# Designing a nanobody against fatty acid binding protein 9

Fatty acid binding protein 9 belongs to a family of small proteins that carry lipids inside cells. The amniote sequence used here may cover only one domain. The site comprises its helical N-terminal region and nearby strands and loops.

Target sequence: LPGLAIMIEPFLGTWKLVSSENFEEYMKQLGMSTAARNLAGLAKPRISISVNGDEVNIKTESSFKNTEISFKLGEEFDETTADNRKVKEYAMNKTVSTRIYEKV

Starting nanobody (VHH): QVQLQESGGGLVQAGGSLRLSCAASGTISSLTITGWYRQAPGKQREWVAGIIGGAIPEYADFVKGRFTISRDNAKNTVFLQMNSLKPEDTAVYYCNRADLGREGEPSPWGKGTQVTVSS

A model of the two together, with the target as the first chain:
């Protein structure tokens, strides 16, 4: 637990999207509709990462979709919770999207 | 059981560049943090840079603008591009990885890769 808390500490705060590559194809691999992909592609999301004790909160806010997950460091999510609370994997199948954030 | 191997170190003159690699076995997720650390003789290991989910990089102040961390999606490899190297960057560089929503501890430290910057 202490090792995990130390590793997350530099990333606490709010982040804005500054670079995006291959996001359209990545969203296709996720099965998103054309309408959803168009809306998501225009969004300028902000990601907020915080910790309270051993609980991590990650909030994504944009004009397209807002999501929020919370989990305890080092504890596995159940399948239902994990699907709704994990940040999407960037390397799925053969398609990869590179989206880079900066601290605000 | 993630196993990491550092590579890419070497001897370079001041002002030069090196690219370090942190290769992993196994699958990593968007909740995975990869960190780069360094340790010079007689000093404590210090954090240099890290990246979460392949998307959110962060850097120690002493390397900002000179180092860039990135992820090679196809090979589960994280790179540290080191430009404008200075003699004070001389150290053994280590990478470390943890999944925030799974495994309870970060990966064990490896042997690291030596970076030596001559004047």

All structures and binding outcomes here are computed, and none has been measured. Numbering runs sequentially along each chain and follows no antibody scheme. Each variant is built on the best design so far and compared with it.

## The CDR1 and CDR2 loops

Ile28Leu in CDR1 with Gly50Ile in CDR2 is predicted to bind worse than the starting design. Neither nanobody is placed reliably on the target, so contacts cannot explain the difference.

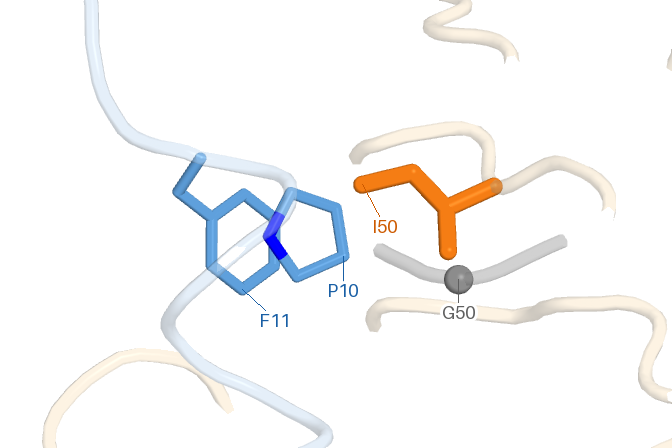
Gly50Ile near target Pro10 and Phe11, with the old side chain gray, the new one orange and target residues blue. Only one of the repeated predictions is pictured each time, with dashes for its possible hydrogen bonds; the text counts only contacts that most of the models share.

With Leu31Ala in CDR1, computed binding goes down. Alanine offers less hydrophobic surface than leucine, but the binding mode is uncertain before and after, so no particular lost contact can be blamed.

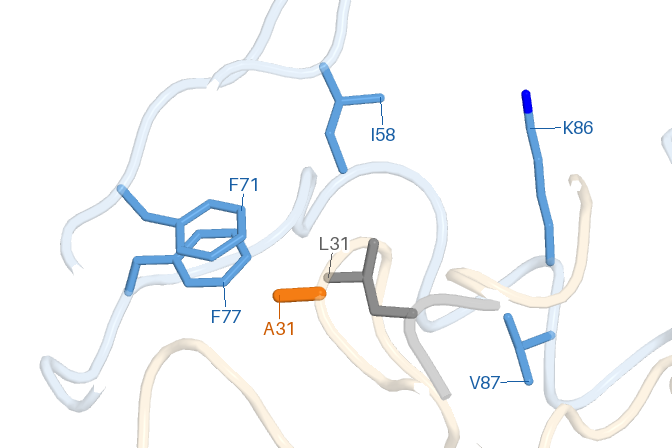
Leu31Ala with target residues including Ile58, Phe71 and Phe77.

Ile28Arg ranks lower than the starting design. It replaces a hydrophobic CDR1 side chain with a long, positively charged one, and again there is no dependable complex to interpret.

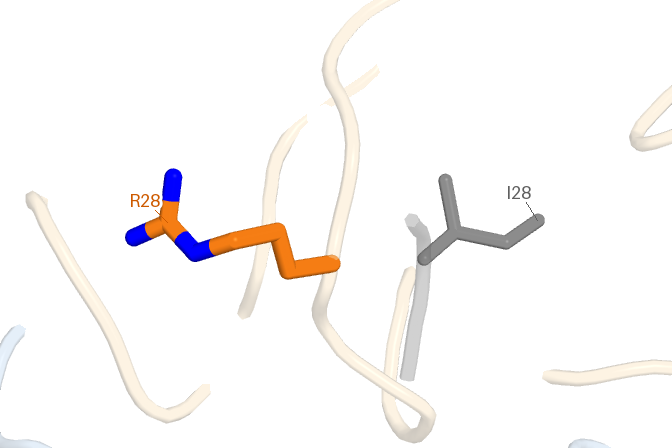
Ile28Arg, with the old binder laid onto the new pose and no target residue close enough to draw.

Gly54Ala in CDR2 brings a large predicted gain and is carried forward. The nanobody now has a defined position on the target, although Ala54 only grazes target Arg99 and Ile100. So little contact hardly explains the gain. Alanine allows fewer backbone conformations than glycine, so it may steady the loop in a shape that suits this strand.

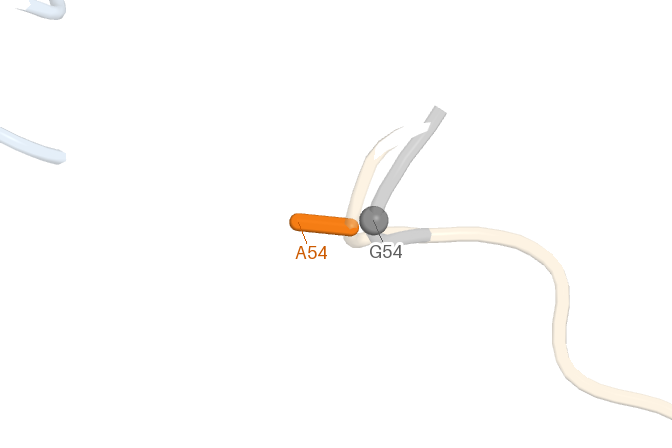
Gly54Ala, with no target residue close enough to draw.

The Ile33Met variant is expected to be a much weaker binder. Ile33 in CDR1 rests against target Met7, Ile8 and Phe11, a hydrophobic face of the helical region, and with methionine the complex becomes uncertain. Both side chains are nonpolar, which suggests that the compact, branched shape of isoleucine matters here.

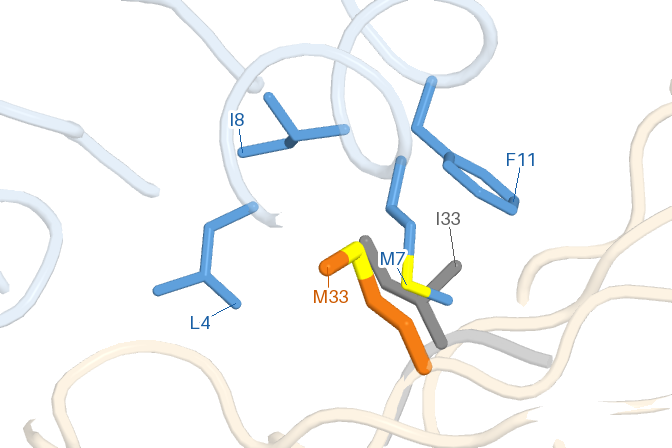
Ile33Met with target Leu4, Met7, Ile8 and Phe11.

Ile56Gly in CDR2 causes a large predicted loss. The isoleucine sits against target Trp15, Ile47 and Tyr101, whereas the glycine variant has no reliable placement. Removing the side chain probably uncovers this hydrophobic patch and loosens the loop.

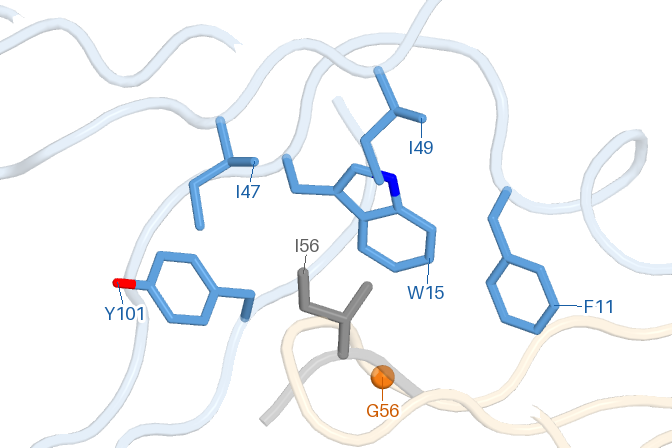
Ile56Gly with target Phe11, Trp15, Ile47, Ile49 and Tyr101.

## CDR3 and the target's N-terminal region

Gly104Glu with Ser107Ile ranks far lower than the best design so far. Beforehand, Gly104 only brushes target Leu4 and Gly74, and Ser107 brushes target Leu1. Afterwards the binding mode is unresolved. The loop may lack room for larger side chains or need glycine's flexibility, but the effects of the swaps cannot be separated.

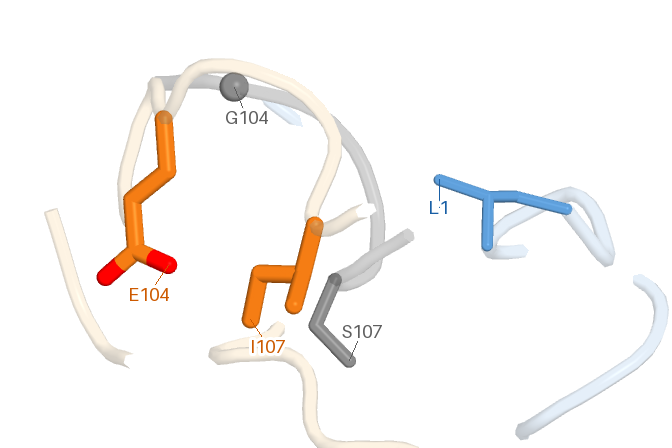
Gly104Glu and Ser107Ile with target Leu1.

When Pro106Val is paired with Ser107Asn, computed binding goes down sharply. Pro106 lies against target Leu4 and Met7, Ser107 has little contact, and the variant cannot be placed with confidence. Losing proline's rigid ring might alter the loop, though the swap at position 107 could equally be responsible.

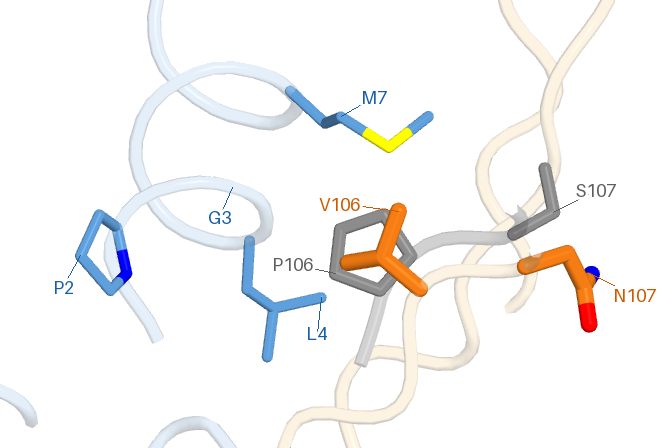
Pro106Val and Ser107Asn with target Pro2, Gly3, Leu4 and Met7.

Leu100Ile is predicted to bind far worse. Binder Leu100 bridges target Ile8 in the helical region and Phe71 on a strand, while the isoleucine variant yields no trustworthy complex. These side chains are isomers, so shape or backbone preference is a likelier cause than hydrophobicity.

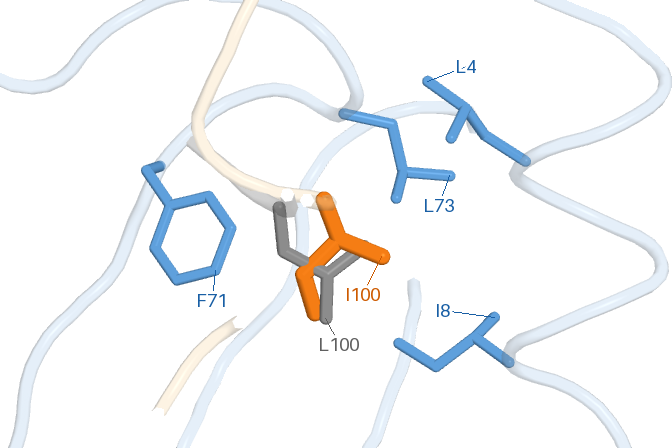
Leu100Ile with target Leu4, Ile8, Phe71 and Leu73.

## CDR2 between the helix and the strands

Ala55Ser is predicted to bind better and joins Gly54Ala in the best design so far. Like alanine, the serine lies against target Tyr101 and shares a backbone hydrogen bond with it. Its hydroxyl adds a hydrogen bond to the backbone of target Arg99, which plausibly ties CDR2 more firmly to the strand with little extra bulk.

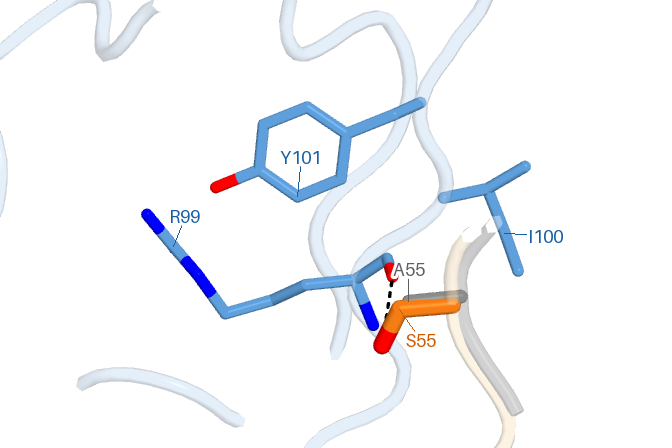
Ala55Ser with target Arg99, Ile100 and Tyr101.

Gly50Asn gives a large predicted loss. Gly50 makes only light contact with target Phe11, and with asparagine the nanobody's placement becomes doubtful. There may be no room for a side chain here, a reading consistent with the earlier variant containing Gly50Ile.

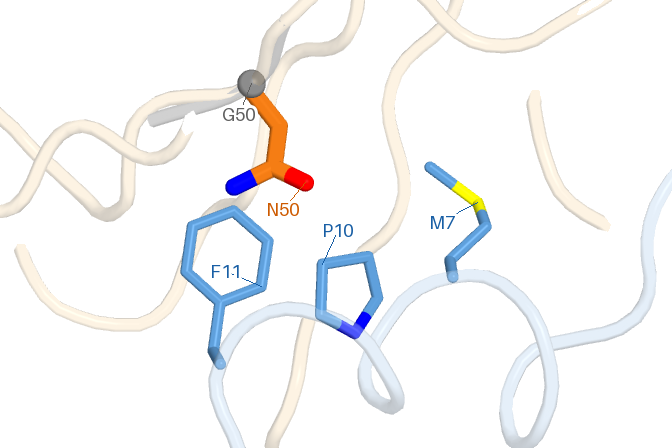
Gly50Asn, with the variant laid onto the earlier design's pose, near target Met7, Pro10 and Phe11.

The Pro57Ile variant is expected to be a weaker binder. Proline rests on target Ile100, whereas isoleucine merely skims target Trp15 and Tyr101. Elsewhere, binder Glu58 loses contact with target Pro10, and framework Trp109 with target Leu1 and Pro2. New contacts, from binder Ile56 to target Phe11 and binder Pro106 to target Gly3, apparently do not compensate. Proline may set a loop shape that affects how the whole nanobody sits.

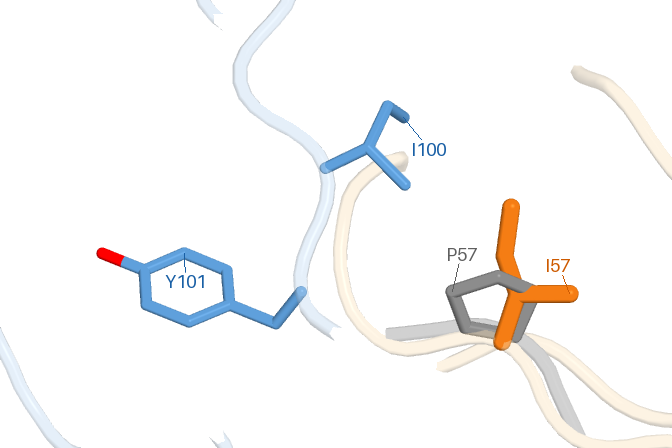
Pro57Ile with target Ile100 and Tyr101.

With Ile52Leu and Ile56Leu together, computed binding goes up, and both swaps are carried forward. Position 52 stays on target Phe11, while position 56 keeps target Trp15 and Tyr101 but leaves Ile47.

The new contacts arise in other loops. Binder Leu31 meets target Phe71, and binder Leu100 reaches target Leu73 and forms a backbone hydrogen bond with Gly74. Meanwhile, binder Glu58 leaves target Phe11 and Trp15, and binder Asn96 leaves target Met7. The leucines may let the nanobody settle more favorably across the site, but neither can be credited alone.

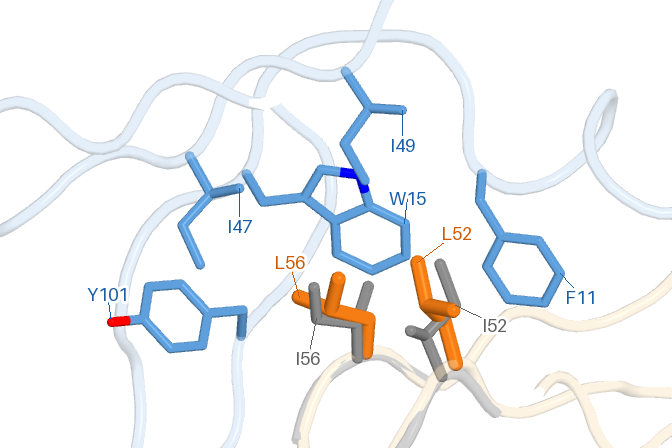
Ile52Leu and Ile56Leu with target Phe11, Trp15, Ile47, Ile49 and Tyr101.

## The CDR3 and CDR2 surfaces

Asp99Tyr with Pro106Arg in CDR3 leaves computed binding about the same, and the pair is not kept. Asp99 scarcely reaches target Leu4, whereas tyrosine leans on target Glu79. Arginine trades proline's contact with target Met7 for Leu1 and Leu4, plus a hydrogen bond to the backbone of target Pro2. Added contacts need not bring a predicted gain, and proline is replaceable at 106, at least in this pairing.

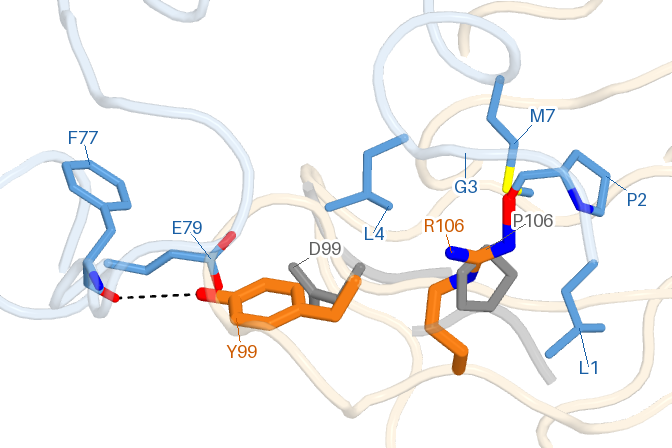
Asp99Tyr and Pro106Arg with target residues including Leu1, Pro2, Leu4, Met7 and Glu79.

Leu100Val ranks about level with the best design so far, so leucine stays. Valine retains the contacts with target Phe71 and Leu73 and the backbone bond to Gly74, but falls short of Ile8. Binder Glu103 loses its own backbone bond to target Gly74, perhaps offset by binder Glu58 meeting target Phe11 and binder Pro106 meeting target Leu4. Valine branches next to the backbone just as isoleucine does, so branching alone cannot explain the Leu100Ile result, which also comes from an earlier design.

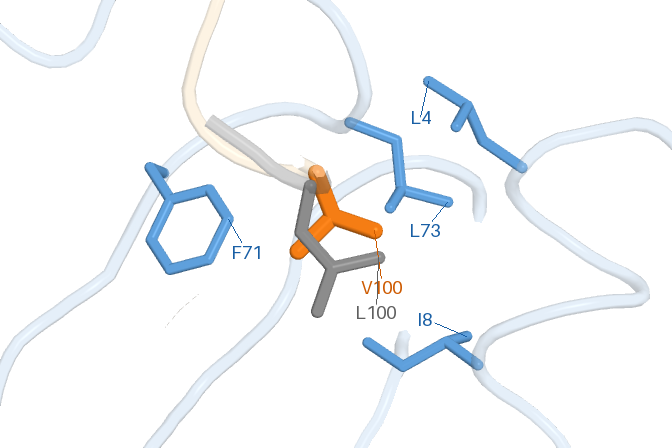
Leu100Val with target Leu4, Ile8, Phe71 and Leu73.

Leu56Val in CDR2 with Gly101Phe in CDR3 is predicted to bind worse. Valine keeps target Trp15 but loses Tyr101. Binder Gly101 lightly touches target Phe71 and Glu75 through Phe77, while phenylalanine presses against target Phe77 and makes a backbone hydrogen bond with Glu76. Binder Glu58 gains target Phe11 and Trp15, but framework Tyr37 and Trp109 lose their hold on the target's N-terminus. The losses seem to outweigh the additions, though either swap could be the cause.

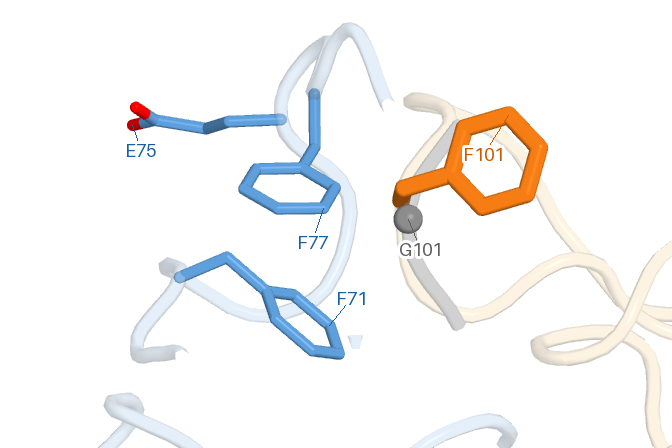
Gly101Phe with target Phe71, Glu75 and Phe77.

## The whole interface

The best design overall carries Ile52Leu, Gly54Ala, Ala55Ser and Ile56Leu, all in CDR2. It is predicted to bind far better than the starting nanobody, and its interface is modelled with confidence.

Final sequence: QVQLQESGGGLVQAGGSLRLSCAASGTISSLTITGWYRQAPGKQREWVAGILGASLPEYADFVKGRFTISRDNAKNTVFLQMNSLKPEDTAVYYCNRADLGREGEPSPWGKGTQVTVSS

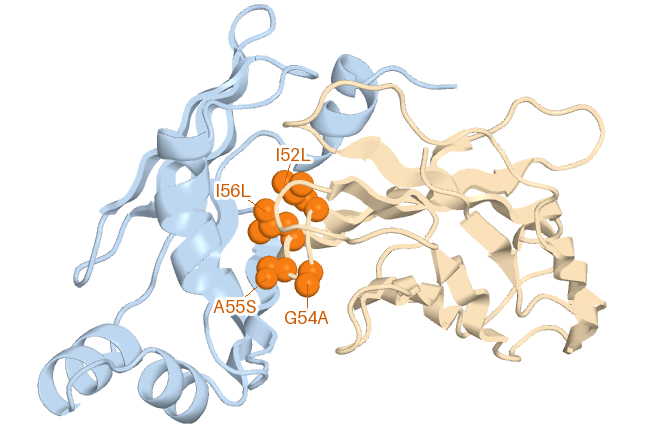
The final complex, with the target pale blue, the binder pale orange and side chains that differ from the start as orange spheres.

The predictions favor well-fitted hydrophobic side chains across this site. Binder Ile33 covers target Met7, Ile8 and Phe11, with binder Leu52 also on Phe11. Binder Leu56 covers target Trp15 and Tyr101, while binder Leu31 and Leu100 converge on target Phe71. Framework Tyr37, Trp47 and Trp109 add aromatic contacts with the N-terminal region.

Along the target strand from Arg99 to Tyr101, the predictions favor alanine at binder position 54, a small hydrogen-bonding serine at 55 and proline at 57. The modelled interface also includes backbone bonds from binder Leu100 and Glu103 to target Gly74, and a salt bridge from binder Glu58 to target Lys103.

They favor keeping glycine at binder position 50 and avoiding methionine at 33, glycine at 56, and isoleucine at 57 or 100, although valine is tolerated at 100. None of the variants with bulkier CDR3 side chains brings a predicted gain, even where it adds contacts.